# Mutating a minibinder against a thioredoxin-dependent peroxiredoxin

The starting design was a helical, 72-residue minibinder that rested mainly through helices 3 and 5 on its target, a thioredoxin-dependent peroxiredoxin from Nitrososphaerota.

Target sequence: MEAKKDIHGENEIAKIGDTAHDFEFQDHQGKTFHLSDLIGKKRIVVYFYPKDFTPGCTIEAEEFSRDYNLFRNDNIEIIGISPDTNESHVKFREKMKIPYMLASDTRNEIAKKYGVYGLKKFMGKEYYGVNRSTFLIDTNGKISKIYEKVKPKGHSEEVLEYFKSINK

Starting design: SEEAFEKFMERVRRVIKENPELQKVLGEPETYEYLERVLRQLWEADGGKFYGKMSPEQLKKMAREFIKVLAQ

Modelled complex:
Amino acid sequence: MEAKKDIHGENEIAKIGDTAHDFEFQDHQGKTFHLSDLIGKKRIVVYFYPKDFTPGCTIEAEEFSRDYNLFRNDNIEIIGISPDTNESHVKFREKMKIPYMLASDTRNEIAKKYGVYGLKKFMGKEYYGVNRSTFLIDTNGKISKIYEKVKPKGHSEEVLEYFKSINK
Amino acid sequence: SEEAFEKFMERVRRVIKENPELQKVLGEPETYEYLERVLRQLWEADGGKFYGKMSPEQLKKMAREFIKVLAQ
């Protein structure tokens, strides 16, 4: 099914209740998985960020990494997605000591399917890039919660509080 | 042209190097690569008309504004 387009020809953001778009990712030992391999087994946090090593992305990764044991103990997996190569992700994972999964989206195909690749502004001018966003996926593979235009600081705690609120 | 964009980026790099507060953040290679990627899109949108005319002081202001983008 093709995603709906906005007035600029870009995909609209995925909606609550949609089946999550499948994609490939690697664990920190380099083994390849698909999102669909986790469906039925775990709840999943999928978050999109623009670029390894940059200040905002570093903060977001630090906070998710700090909190990861709480997610894991609740049977929740975290997958971070960026347009960086797998090689860059290896270095980023090592530097930040990231315990969760990263997916390489070098052509922004995953971000486009989720509708989070689009227009951003810089000094009144527009450019295209990844809009920082987070999707929570239930055990049926459906999107159950969406965070748009995420601010990195405090976001991991925000997600944990949501999971607590719904009494898993 | 590509040559014109490369000369523009050399001017940007010089402003960053000459200003310690910019170098601290934008001197990191991956962060600089992201700046270059965004600026390339903006340059290509108007053939460098807007950015090609920026003075050193305007480039410094631009770089400071980009540091704010990095927090998004």

The binder's L42, M62, E65, F66 and V69 gathered around target F122, while its V38, Q41 and F50 met the strand carrying target K125, Y127 and Y128. At a second patch, binder E30, E33 and Y34 engaged K51 in a target loop, and binder L70 lay against target T54 and P55.

All structures and binding effects described here were computed, and none was measured. Each design was made from the best one so far, called the parent, and every mutation was in the binder.

## F50→K

The F50→K design, built from the starting sequence, was predicted to be the weaker binder. F50 in helix 4 had rested against target K125, whereas lysine only grazed target M123. A new contact between binder V38 and target F122 did not compensate. A ring probably suited the hydrocarbon stem of K125 better than a second positive charge did.

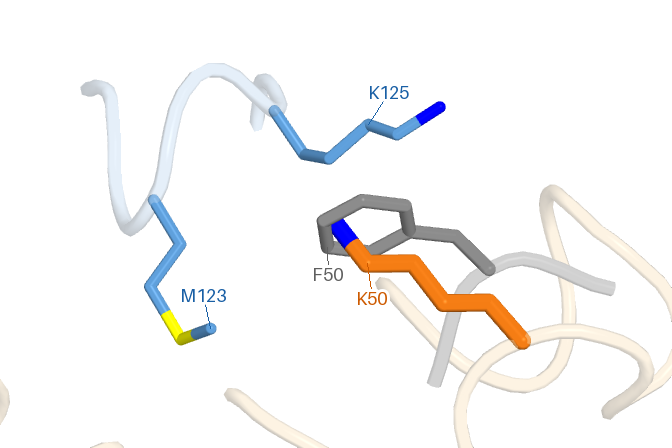
F50→K beside target M123 and K125, with the old side chain gray, the new one orange and target residues blue. The close-ups each come from a single predicted structure, whose polar contacts are dashed; only those that persist from model to model count as bonds in the text.

## L70→Y

L70→Y, compared with the parent, was predicted to reduce affinity sharply. Leucine in helix 5 had covered target T54 and P55 and made a backbone hydrogen bond to target G56. The mutant could not be placed reliably on the target, perhaps because tyrosine was too long for this spot.

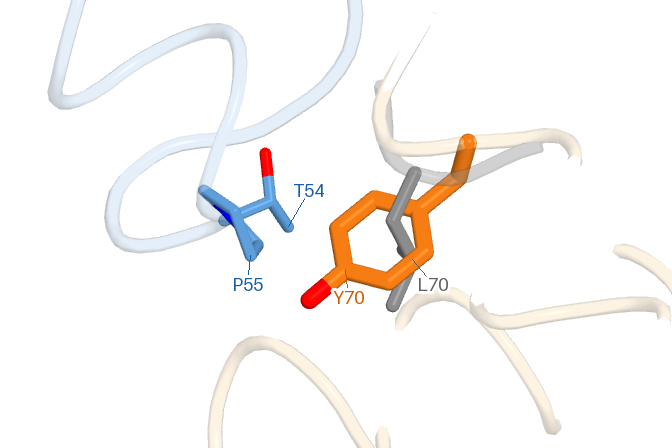
L70→Y with target T54 and P55.

## L42→M and V69→I

For L42→M with V69→I, the computed consequence was worse binding. Residue 42 in helix 3 still touched target F122, K125 and Y127, and residue 69 in helix 5 still met F122. These unchanged contacts did not explain the loss, and neither mutation was tested alone.

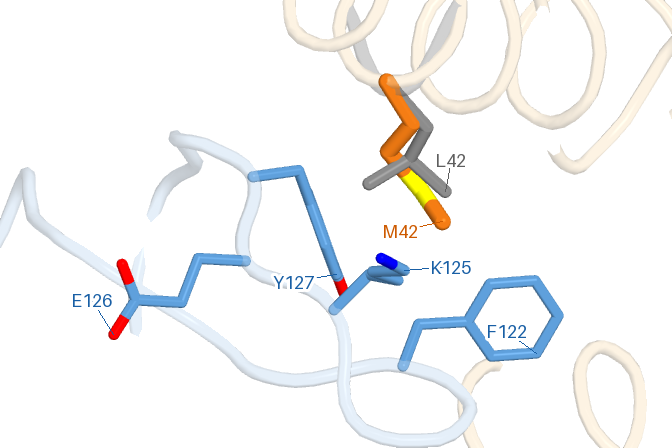
L42→M with target F122, K125, E126 and Y127.

## F66→Y

F66→Y weakened predicted binding. Both rings lay against target F122 from helix 5, so the difference came down to a hydroxyl. Burying a polar group without a hydrogen-bond partner costs energy, which may have been the penalty in this hydrophobic cluster.

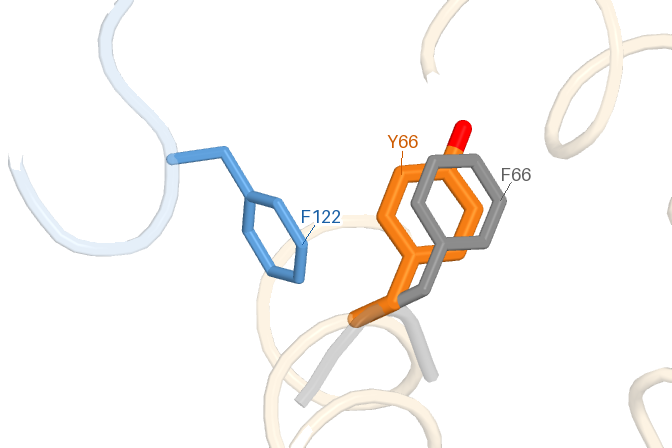
F66→Y with target F122.

## F50→Y, Y51→R, F66→I and L70→F

In the mutant carrying F50→Y, Y51→R, F66→I and L70→F, modelled binding was greatly diminished. In the parent, F50 had met target K125, Y51 had skimmed target F122 and K125, F66 had met F122, and L70 had covered target T54 and P55. No dependable arrangement emerged with both patches altered, and no single mutation could be blamed.

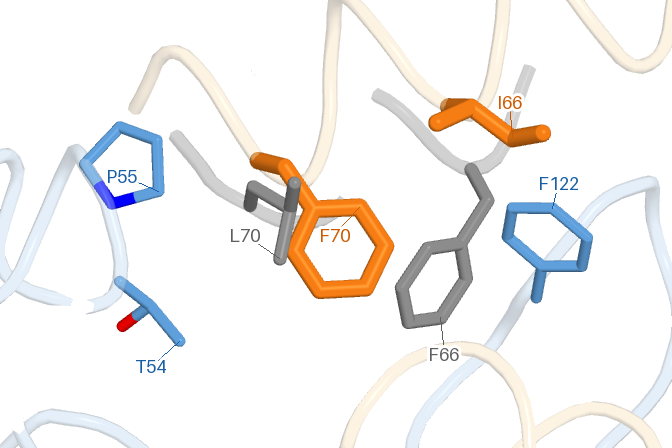
L70→F and F66→I with target T54, P55 and F122.

## V25→I

V25→I, when placed in the parent, left predicted binding where it was. Either side chain in helix 2 only brushed target P55, so an extra carbon at this edge apparently mattered little. The parent kept valine.

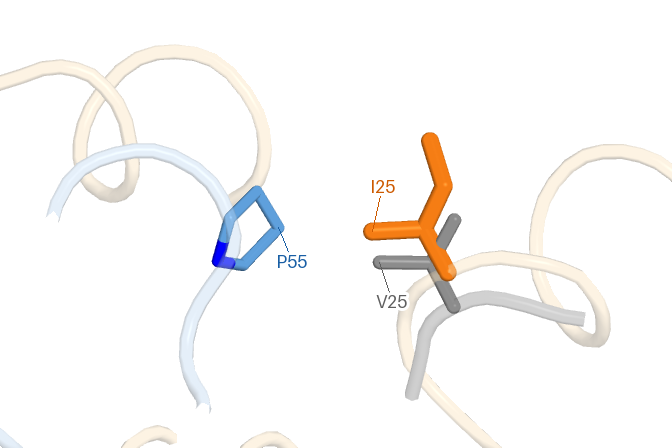
V25→I with target P55.

## V38→P

The V38→P design was expected to bind more weakly than its parent. Valine had leaned on target Y127, and the mutant's position on the target was uncertain. Proline lacks the backbone NH that helices use for hydrogen bonding, so it may have distorted helix 3.

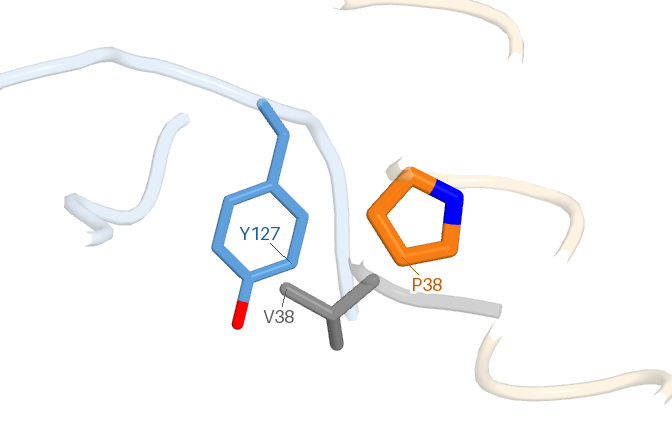
V38→P with target Y127.

## E33→Q

E33→Q was predicted to roughly preserve the parent's affinity. Glutamate in helix 3 had lain against target K51 and formed a salt bridge with it, while neutral glutamine scarcely reached it. The bridge thus seemed to add little, as is common when water competes for charged groups. The mutation was not kept.

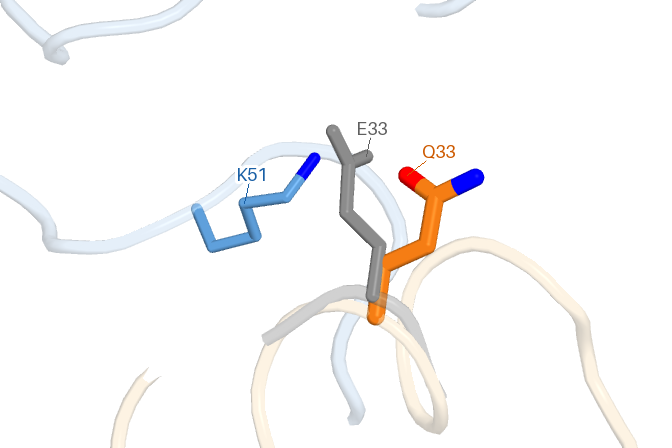
E33→Q with target K51.

## Q41→V, M62→L, V69→M and Q72→D

With Q41→V, M62→L, V69→M and Q72→D together, computed binding worsened. Binder V41 still met target Y127 but could not make glutamine's hydrogen bond to the target Y128 backbone. Binder L62 stayed on target F122 and M123, whereas M69 only grazed target F122 and Y127. Binder D72 kept its backbone hydrogen bond to target R132 and added a salt bridge to target K151, and binder Y34 gained target T54. The losses apparently outweighed these gains.

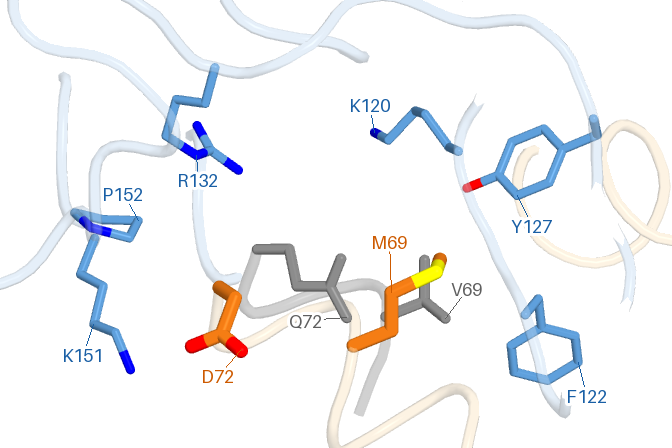
Q72→D and V69→M with target residues including F122, Y127, R132 and K151.

## E33→Y and Q41→W

E33→Y with Q41→W severely weakened predicted binding, leaving no trustworthy model of the complex. The mutations removed the side chains that had formed a salt bridge with target K51 and a hydrogen bond with target Y128. Since E33→Q had given up the bridge harmlessly, aromatic bulk or the lost hydrogen bond seemed the likelier cause.

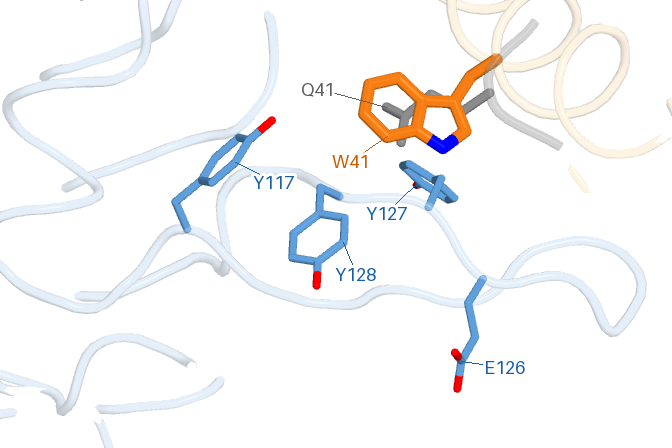
Q41→W with target Y117, E126, Y127 and Y128.

## T31→N

In the T31→N mutant, predicted binding was enhanced. Both residues in helix 3 made only glancing contact with target F53, T54 and P55, although binder L42 now also reached target E126. The local contacts offered no clear explanation, but replacing a β-branched residue may have let the helix settle differently. This design became the parent.

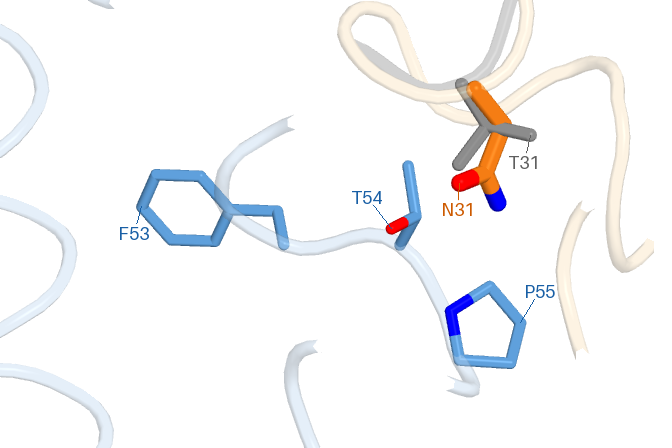
T31→N with target F53, T54 and P55.

## Y34→H, A45→S, G47→P and Q72→E

Y34→H, A45→S, G47→P and Q72→E, placed in the new parent, shifted modelled binding unfavorably. Y34 had covered target P50 and K51, but the smaller histidine kept only K51. Binder residues 45 and 47 had no lasting target contact before or after, and E72 retained the backbone bond to target R132. Elsewhere, binder L42 lost target E126 and Y127, and binder F50 lost target K125, suggesting that the region joining helices 3 and 4 had shifted.

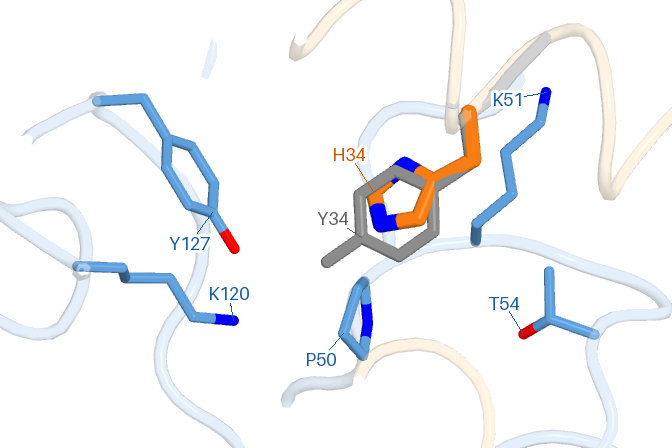
Y34→H with target P50, K51, T54, K120 and Y127.

## F50→Y and S55→N

The design with F50→Y and S55→N was predicted to be a stronger binder than its parent. Tyrosine kept an aromatic ring against target K125, and binder loop residue 55 had no persistent target contact in either form. The contacts did not reveal which mutation helped. Both were carried forward with T31→N.

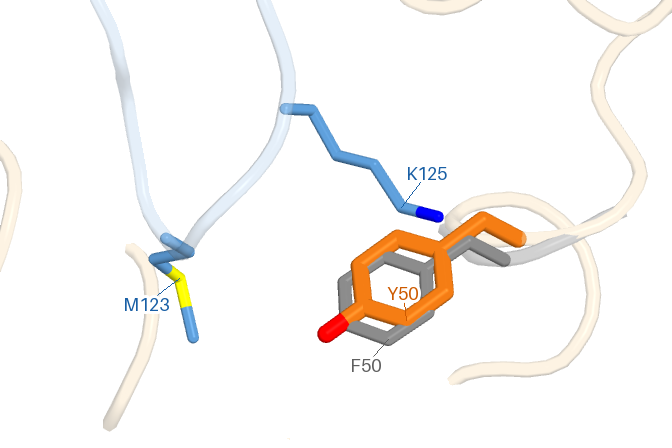
F50→Y with target M123 and K125.

## R37→I, V38→F, L39→F and E65→Y

R37→I, V38→F, L39→F and E65→Y were together predicted to reduce affinity greatly. In the parent, R37 had sat near the like charge of target K51, V38 had met target Y127, L39 had brushed target F122, and E65 had lain along target F122 and M123. The mutant found no convincing placement, possibly because three new rings crowded this patch.

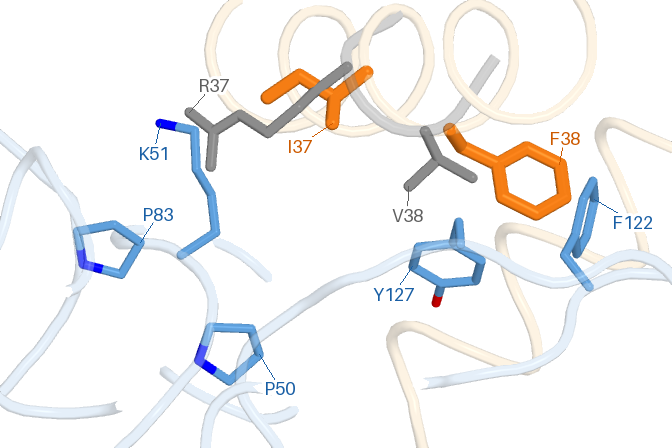
R37→I and V38→F, overlaid on the parent's pose, with target P50, K51, P83, F122 and Y127.

## L70→F and Q72→E

For L70→F with Q72→E, the predicted result was poorer binding. F70 kept leucine's contacts with target T54, P55 and G56, and E72 kept the backbone bond to target R132, so no lost contact accounted for it. Every design with an aromatic residue at position 70 had fared worse, suggesting that leucine's shape fitted better, though E72 may have contributed.

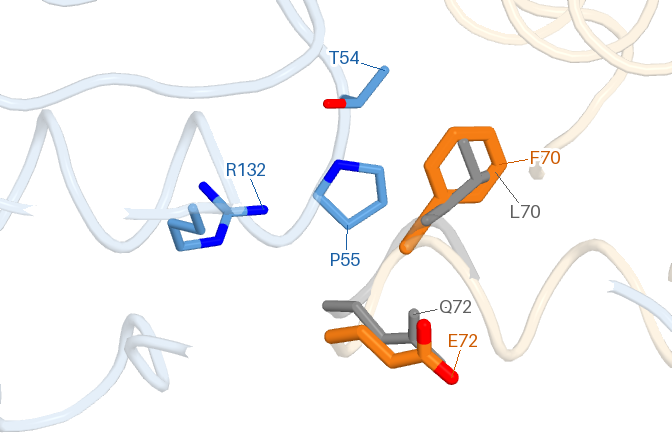
L70→F and Q72→E with target T54, P55 and R132.

## M62→W and A71→Q

M62→W with A71→Q weakened computed binding. In helix 5, tryptophan still touched target F122 and M123, and glutamine rested on target P55, whereas alanine had only skimmed target G56 and P152. However, binder L42 lost its contact with F122, so the large indole may have disturbed that cluster.

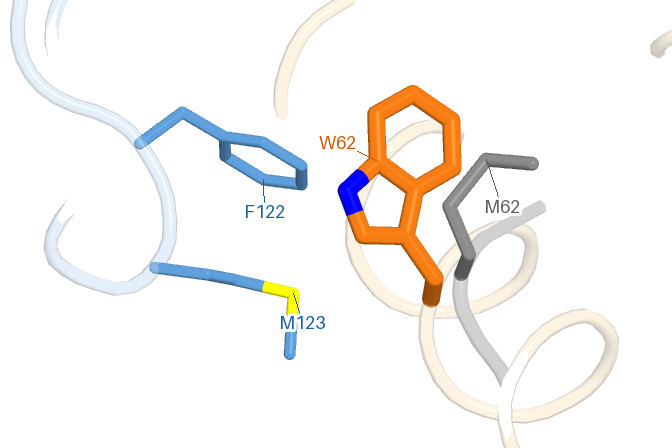
M62→W with target F122 and M123.

## N31→L and F66→L

In the mutant with N31→L and F66→L, expected binding was much diminished, and its placement was unreliable. In this parent, N31 had sat against target T54 and F66 against target F122. Losing a polar group beside the target loop, losing a ring from the cluster, or both could have been responsible.

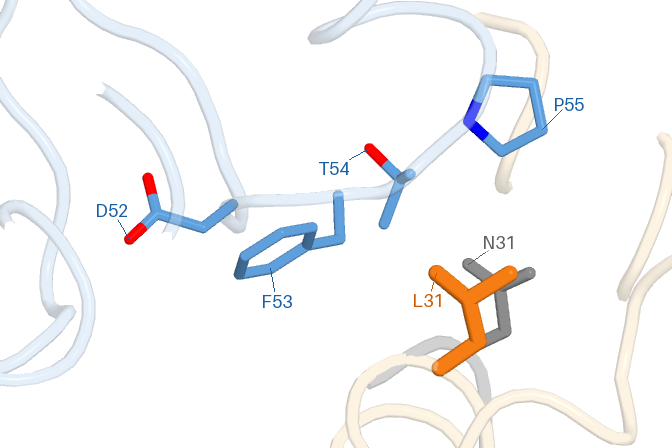
N31→L with target D52, F53, T54 and P55.

## K17→R, L35→M, R37→G and A71→Q

K17→R, L35→M, R37→G and A71→Q, placed in the parent, shifted predicted binding favorably. Binder residues 17 and 35 made no sustained target contact before or after. Q71 grazed target P55 and G56, where alanine had grazed G56 and P152. Glycine at 37 made no lasting contact but removed a positive charge near target K51. Relief of that repulsion was a plausible cause, though no design isolated it. All four mutations were kept.

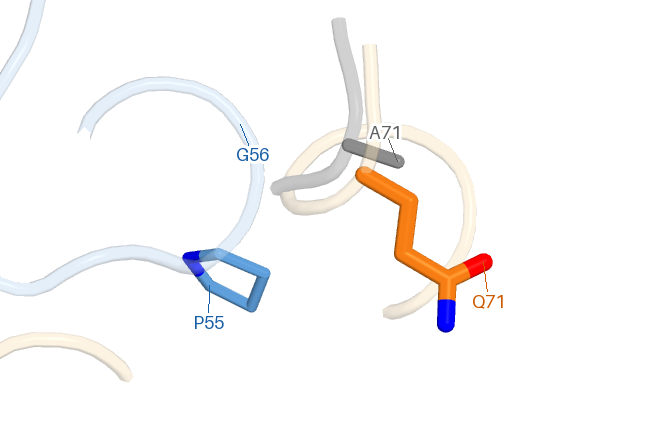
A71→Q with target P55 and G56.

## The final design and what the target wanted

That last design was the best overall and was predicted to bind far better than the start. It carried K17→R, T31→N, L35→M, R37→G, F50→Y, S55→N and A71→Q.

Final design: SEEAFEKFMERVRRVIRENPELQKVLGEPENYEYMEGVLRQLWEADGGKYYGKMNPEQLKKMAREFIKVLQQ

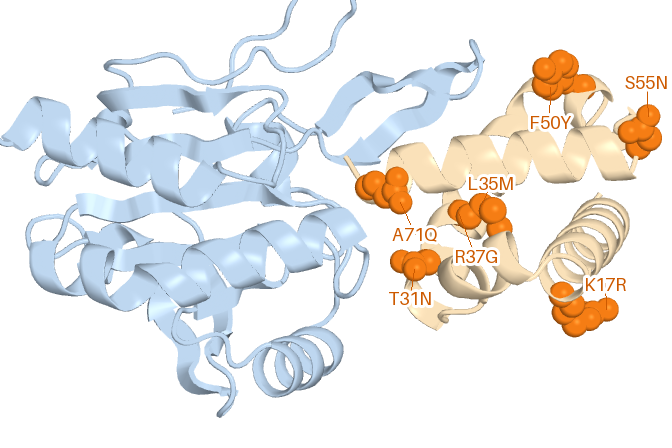
The final complex, with the target pale blue, the binder pale orange and side chains that differ from the start as orange spheres.

The predictions favored keeping the largely hydrophobic cluster of binder L42, M62, E65, F66 and V69 around target F122, where even conservative mutations cost something. Along the adjoining target strand, they favored compact V38 against target Y127, a glutamine at 41 able to hydrogen-bond to the target Y128 backbone, and an aromatic ring at 50 against target K125.

At the other patch, they favored leucine at 70 on target T54 and P55, asparagine at 31 beside T54, and tyrosine at 34 over target P50 and K51. Binder E30 lay on target K51 and F53, and the backbone at 70 and 72 bonded to target G56 and R132. The binder's E33 salt bridge appeared dispensable.

The predictions argued against proline at 38, lysine at 50, tyrosine at 66 or 70 and, less certainly, a positive charge at 37. Every design that put an aromatic ring in place of a nonaromatic interface residue fared worse, so the modelled site seemed to reward close fit over added bulk.